Mutations in a minibinder against an Mrr domain protein from Aquibacillus halophilus

The binder covers a largely helical surface on a type IV restriction endonuclease Mrr domain-containing protein from Aquibacillus halophilus. This surface joins the target's N-terminal segment to helices much later in its chain, and mixes aromatic and aliphatic patches with charged and polar side chains. All structures and binding outcomes described here are computational estimates, and none has been measured.

Target sequence: MMFSKKLDSFFKRHYPQKKEPIINEIDQMNEAEFKELLYHLFKQKGYYVKYISNSNDRGADLFLSRGNDKVVVQAIHNYDNIEISVVNEIASVADYYKANDKWIITNRHFTEAATLQANKKRVRLINQDELLLLLKAYNTAKIKIKDKVMEVNKGQN

Starting binder sequence: SKKNEKIFKEFVDILQELIDEFSEKAKKKSKKLSKKKRKIIKEILKEMKESFKEFIKETSNELDDEEFLELAMRAFFSKFKYYQLEIIAIINQ

In silico complex, binder last:
């Protein structure tokens, strides 16, 4: 009961090029730069955003708050698809920060096993496709991704 | 553009067929499940269909931006896969 190959063929016919230029810029970021990008993305979307300082490394990078929504976010900048172990790690962290939602955001995709586990653990997954859509809306506010990340890095030094 | 409208219509038509087919298969397989699980599956199917209608409405307003159109369609396809896996997980537990 998986999705049809018709949509894979549809994208190949109409959009034969596989990578957007923006994804190449994101792939060139280090992990700190990716986290900074997400920080500013969610601030622009109206969240109060805090970096999670973590001497114990509980698998969360950002805390987001907007109204009654309290979200822990793990930012995964990687070259490969995200495996089930990452999903297991964040599932326990929400209670520690008293968050009611948990998200994993990546510049890649999630394996089927990771996706099934996320559904079971109620973890929201934001893959490359959704990330690029969010960044398109962010860039419509006339802030270049590269310029914004560079400004933040200067301000944090 | 008329090209983008044609591409979008094709995507919507394909996805509507897949949603209908998946909904029928999910309902048939859910008959063997508890009343509680059947209700949860029904609610997820409702959410999927509502999300598709919302996607059509929002995306139809920006068809002139081809980059937006491609990204919106790819993002919804990913979301449709997540709905399918959520229901499959309930059926297989």

The binder has 93 residues. Its first helix lies against target Leu7, Phe10 and Phe11, while its third runs from target Lys136 past Asp129 to Thr115 and Leu116. Each mutant is made from and compared with the reference, meaning the best design so far, initially the starting binder. Mutations always refer to the binder.

The first mutant combines L69V and M73L in the third helix. Binder Leu69 only grazes target Tyr15, whereas Met73 rests against target Phe10, Phe11 and Tyr15. Predicted binding is essentially unchanged. Val69 remains marginal, and Leu73 keeps the phenylalanines but loses Tyr15, a contact that seems dispensable in this combination.

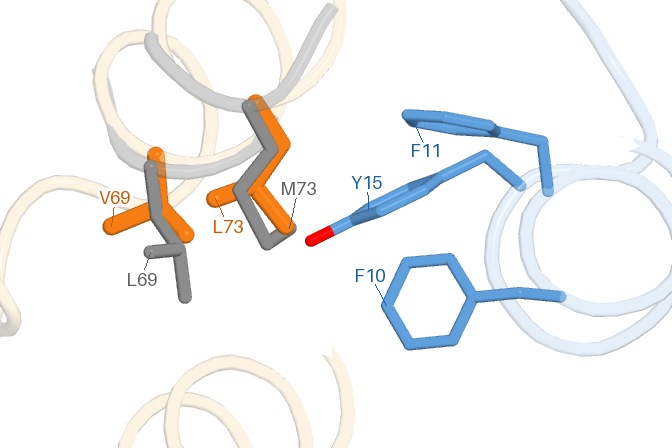
M73L and L69V near target Phe10, Phe11 and Tyr15, with old side chains in gray, new ones in orange and target residues in blue. These views use one predicted model apiece and draw its polar contacts as dashes; a bond that most other predictions lack is treated as absent in the text.

E86W replaces a glutamate, further along the third helix, that lies against target Asn119. The predicted effect is neutral. The tryptophan also meets Asn119 and finds no other partner, so its large ring apparently adds little useful packing.

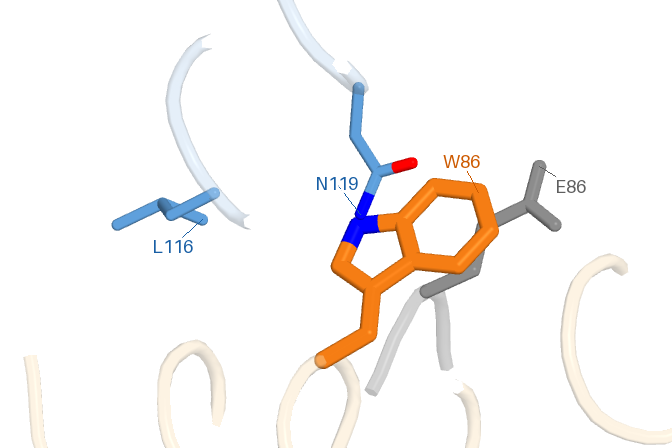
E86W beside target Leu116 and Asn119.

E10W and R74K are made together. In the first helix, binder Glu10 touches target Phe10, forms a salt bridge with Arg13 and hydrogen-bonds to His14. In the third, Arg74 contacts target Phe11 and Asp129. The pair is predicted to diminish binding greatly, and no reliable bound arrangement emerges. Losing the glutamate's polar interactions is a plausible cause, but the two mutations cannot be separated.

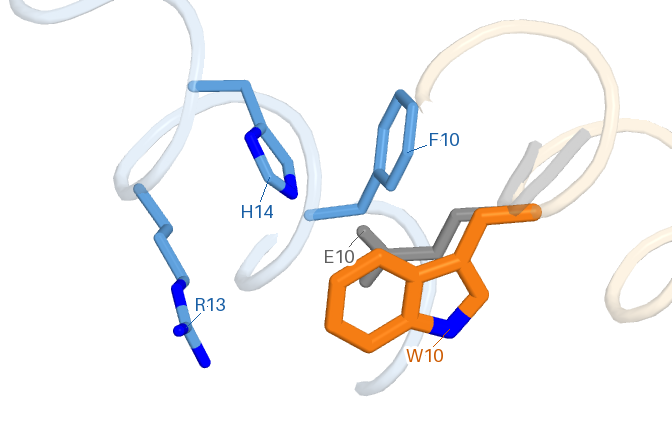
E10W beside target Phe10, Arg13 and His14.

L18R puts a positive charge in the first helix, where the leucine touches target Ser4 and Leu7. The mutant is expected to bind about as well as the reference. Arg18 keeps Ser4, loses Leu7 and sits near the like-charged target Lys6. This position may be exposed enough for a flexible, charged side chain to reach solvent.

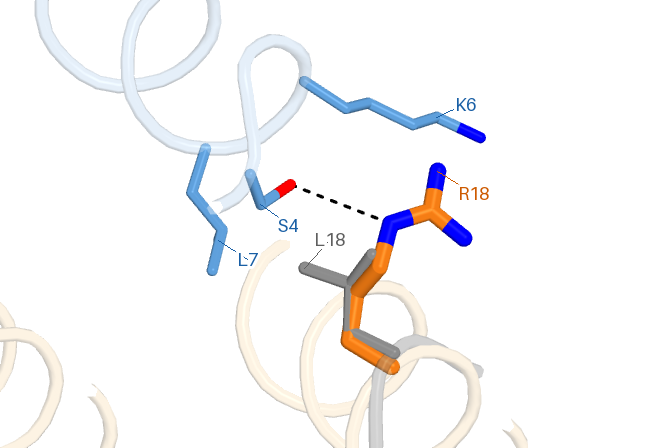
L18R near target Ser4, Lys6 and Leu7.

E70Q and L85I both alter the third helix. Binder Glu70 contacts target Tyr15 and lies near Glu20, another negative charge, while Leu85 touches target Met2, Glu112, Thr115 and Leu116. The result is a predicted gain, and this mutant becomes the reference. Gln70 keeps Tyr15 without the charge repulsion, and Ile85 packs against just Thr115 and Leu116. Electrostatic relief, a better fit of the branched side chain, or both could be responsible.

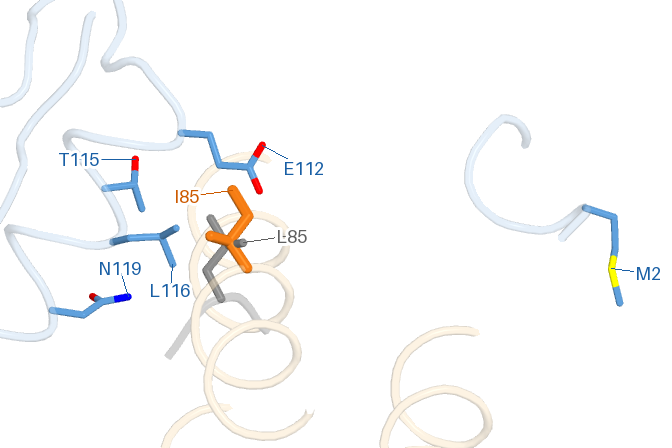
L85I among target Met2, Glu112, Thr115, Leu116 and Asn119.

F68Y adds a hydroxyl to a third-helix ring that rests on target Leu133. No appreciable change in binding is predicted. Tyr68 keeps that contact, suggesting that either ring serves. Elsewhere, binder Gln84 gains a hydrogen bond to the backbone of target Met2, with no evident benefit.

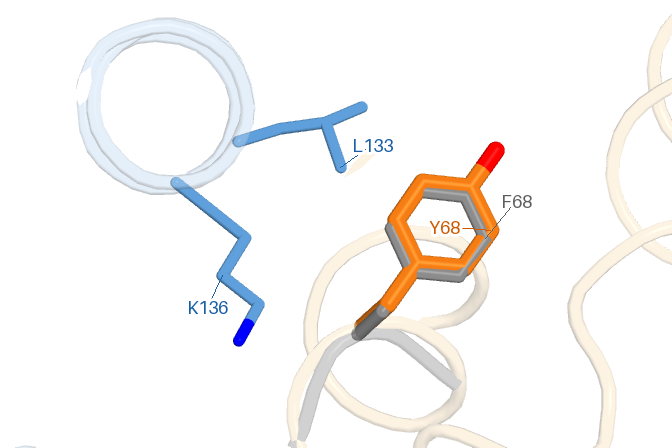
F68Y next to target Leu133 and Lys136.

The next mutant pairs I14E with R74I. Binder Ile14, in the first helix, packs against target Lys6, Leu7 and Phe10, and Arg74 against target Phe11 and Asp129. Together they leave predicted binding about where it was. Glu14 retains only Leu7, while Ile74 keeps both of the arginine's partners. A positive charge at position 74 thus appears unnecessary here, although opposing effects of the two mutations could be cancelling.

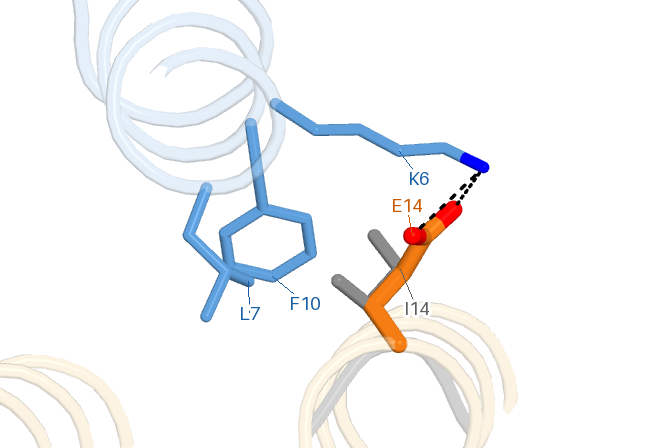
I14E near target Lys6, Leu7 and Phe10.

E17F replaces a first-helix glutamate that forms a salt bridge with target Lys6. Predicted binding holds steady. Phe17 merely brushes the lysine, and binder Gln84 picks up a contact with target Phe3. The salt bridge probably contributes little, as is common for ion pairs exposed to water.

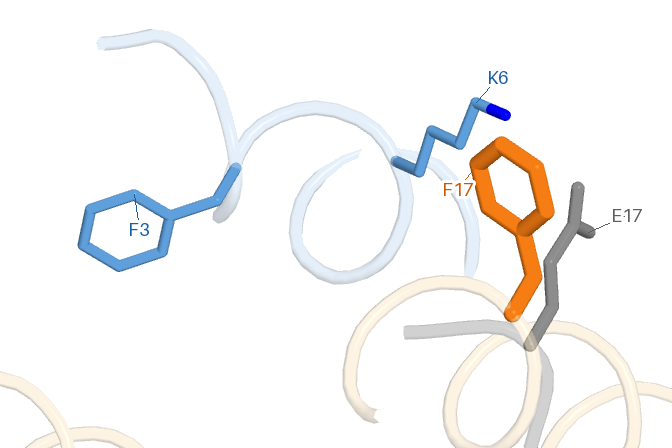
E17F near target Phe3 and Lys6.

A75K lengthens a small third-helix residue that sits against target Asp129. The predicted effect is strongly negative. Lys75 contacts target Glu130 instead, and binder Ser78 loses its hydrogen bond to Asp129. Binder Tyr82 also shifts its hydrogen bond from target Asn127 to Asn119. Although the nearby acids might seem to suit a lysine, its bulk probably disturbs the close approach of the helix.

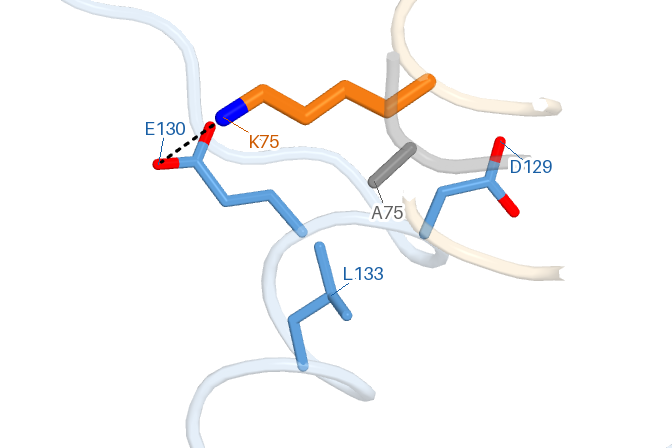
A75K beside target Asp129, Glu130 and Leu133.

E10I is combined with L71K. Binder Glu10 engages target Phe10, Arg13 and His14, and Leu71, in the third helix, packs against target Leu132, Leu133 and Lys136. A large loss is predicted, and the complex cannot be modelled with confidence. Isoleucine cannot make the glutamate's polar bonds, and lysine would bring charge to a hydrophobic patch beside another lysine. Either mutation could account for the result.

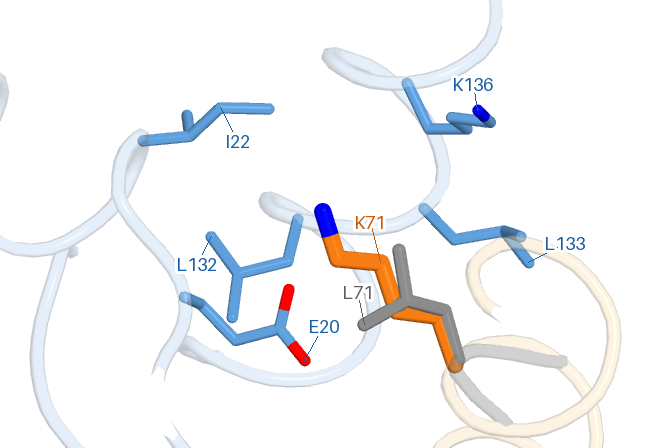
L71K laid onto the reference's pose, near target Glu20, Ile22, Leu132, Leu133 and Lys136.

F11V shrinks a first-helix side chain that lies against target Leu7, Phe10 and Phe11. This mutant is expected to be a much weaker binder. Val11 reaches only Phe10. Binder Glu10 also loses its bonds to target Arg13 and His14, and binder Met73 loses target Phe10. New contacts arise elsewhere, including binder Phe80 with target Phe3, but do not compensate. The large ring likely fills the hydrophobic cluster and holds its neighbors in place.

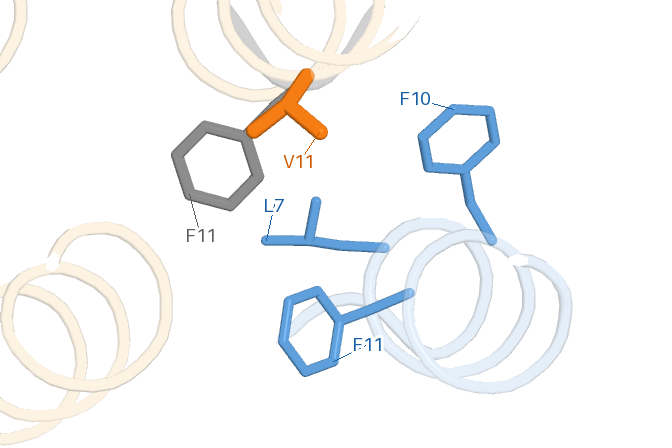
F11V facing target Leu7, Phe10 and Phe11.

K6P alters a residue early in the first helix that makes no consistent contact with the target. The predicted effect is negligible, and Pro6 likewise stays clear of the target. Proline usually disrupts helices, but is perhaps tolerated this close to the binder's N-terminus.

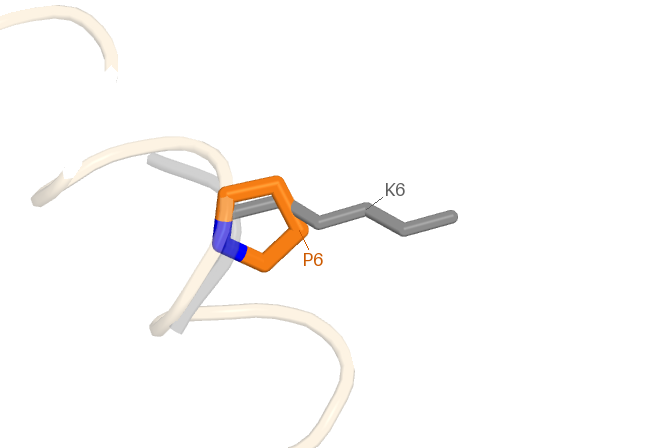
K6P, with no target residue close enough to be drawn.

I85F puts an aromatic ring where the isoleucine contacts target Thr115 and Leu116. It is predicted to diminish binding. Phe85 keeps Thr115 and reaches target Met1, Phe3 and Glu112, but leaves Leu116. Both leucine and isoleucine touch Leu116 from this position, so that packing may matter more than a wider spread of contacts.

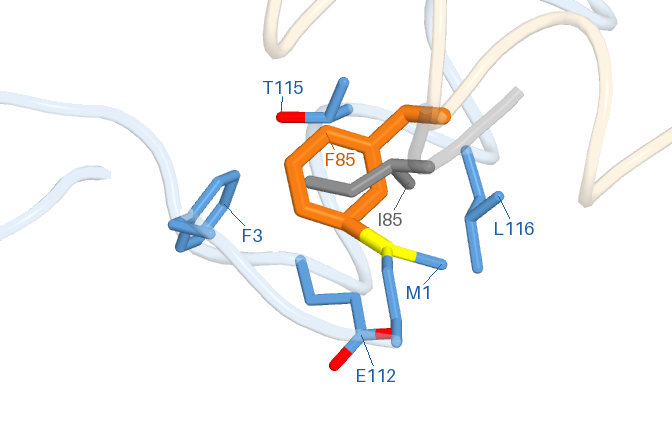
I85F among target Met1, Phe3, Glu112, Thr115 and Leu116.

E86I returns to the glutamate that lies against target Asn119. The mutation is predicted to boost binding greatly, and this mutant becomes the reference, retaining E70Q and L85I. Ile86 packs against target Leu116 as well as Asn119, and binder Tyr82 exchanges its hydrogen bond to target Asn127 for one to Asn119. The Leu116 contact is the likelier explanation, since the same Tyr82 exchange accompanied a predicted loss with A75K. Tryptophan, tried in the starting binder, missed Leu116 and brought no predicted gain, so shape seems to matter as well as hydrophobicity.

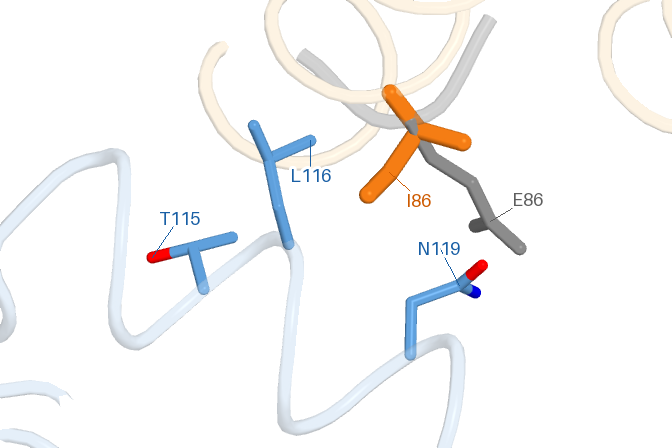
E86I beside target Thr115, Leu116 and Asn119.

L71Q introduces a polar, uncharged side chain where the leucine meets target Leu132, Leu133 and Lys136. The outcome is a predicted loss. Gln71 still touches the leucines but no longer Lys136, and binder Ser78 stops packing against target Asp129. An amide is probably a poor match for this nonpolar patch, consistent with the larger predicted loss for the mutant carrying L71K and E10I.

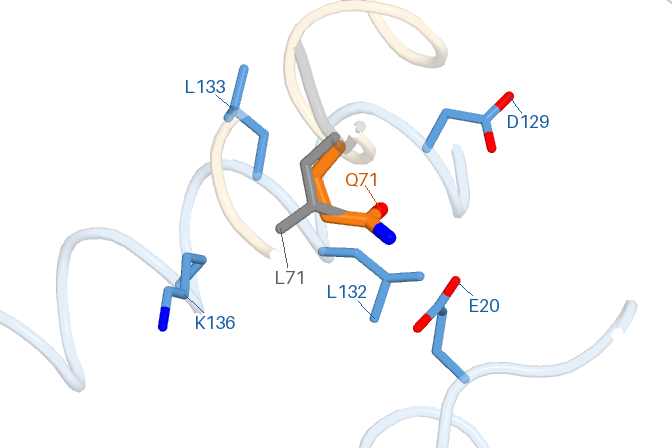
L71Q near target Glu20, Asp129, Leu132, Leu133 and Lys136.

F68Y is tried again in the current reference, where the phenylalanine touches target Leu133 and Lys136. Predicted binding is again much the same. Tyr68 keeps both partners, and the hydrogen bond from binder Gln84 to the backbone of target Met2 reappears. Small packing changes elsewhere run in both directions, and the hydroxyl seems to offer no advantage.

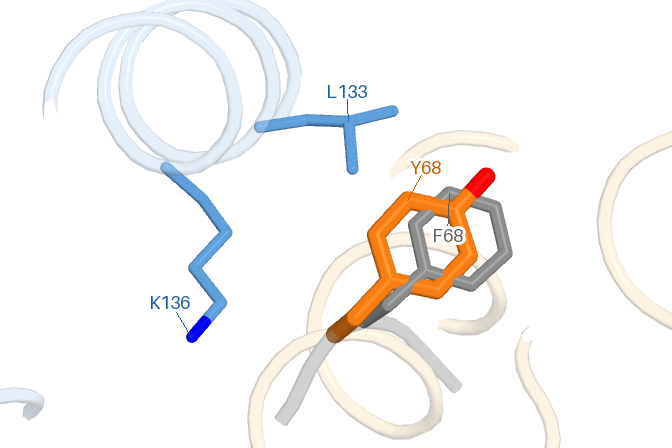
F68Y next to target Leu133 and Lys136.

The best design overall carries E70Q, L85I and E86I and is expected to be a much stronger binder than the starting design. Its interface is modelled with confidence and includes a hydrogen bond from binder Gln70 to target Glu20.

Final binder sequence: SKKNEKIFKEFVDILQELIDEFSEKAKKKSKKLSKKKRKIIKEILKEMKESFKEFIKETSNELDDEEFLQLAMRAFFSKFKYYQIIIIAIINQ

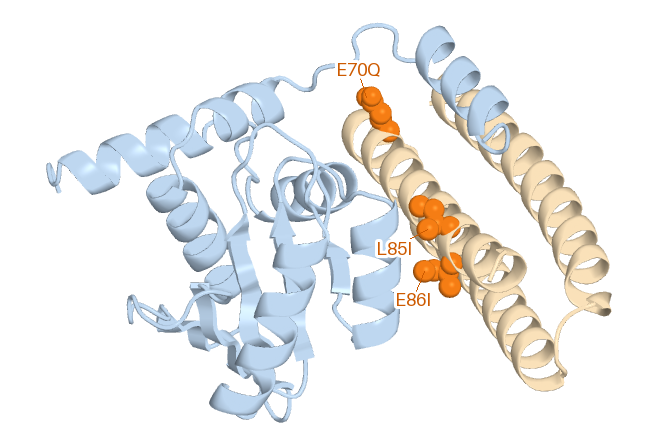
The final complex, with the target in pale blue, the binder in pale orange and side chains that differ from the start as orange spheres.

For this target, the predictions favor well-fitted hydrophobic side chains at three sites. These are a large ring at binder position 11 against target Leu7, Phe10 and Phe11, leucine at 71 against target Leu132 and Leu133, and isoleucines at 85 and 86 against target Leu116. Position 86 gives the clearest predicted gain. A small residue is favored at 75, leaving binder Ser78 able to hydrogen-bond to target Asp129. Glutamate at 10, facing target Arg13 and His14, and neutral glutamine at 70, near target Glu20, are also worth keeping, although neither position was changed alone. Binder positions 6, 17, 18 and 68 tolerate the replacements tried. The predictions argue against shrinking position 11, placing a long side chain at 75, making 71 polar, or using an aromatic ring in place of isoleucine at 85 or 86.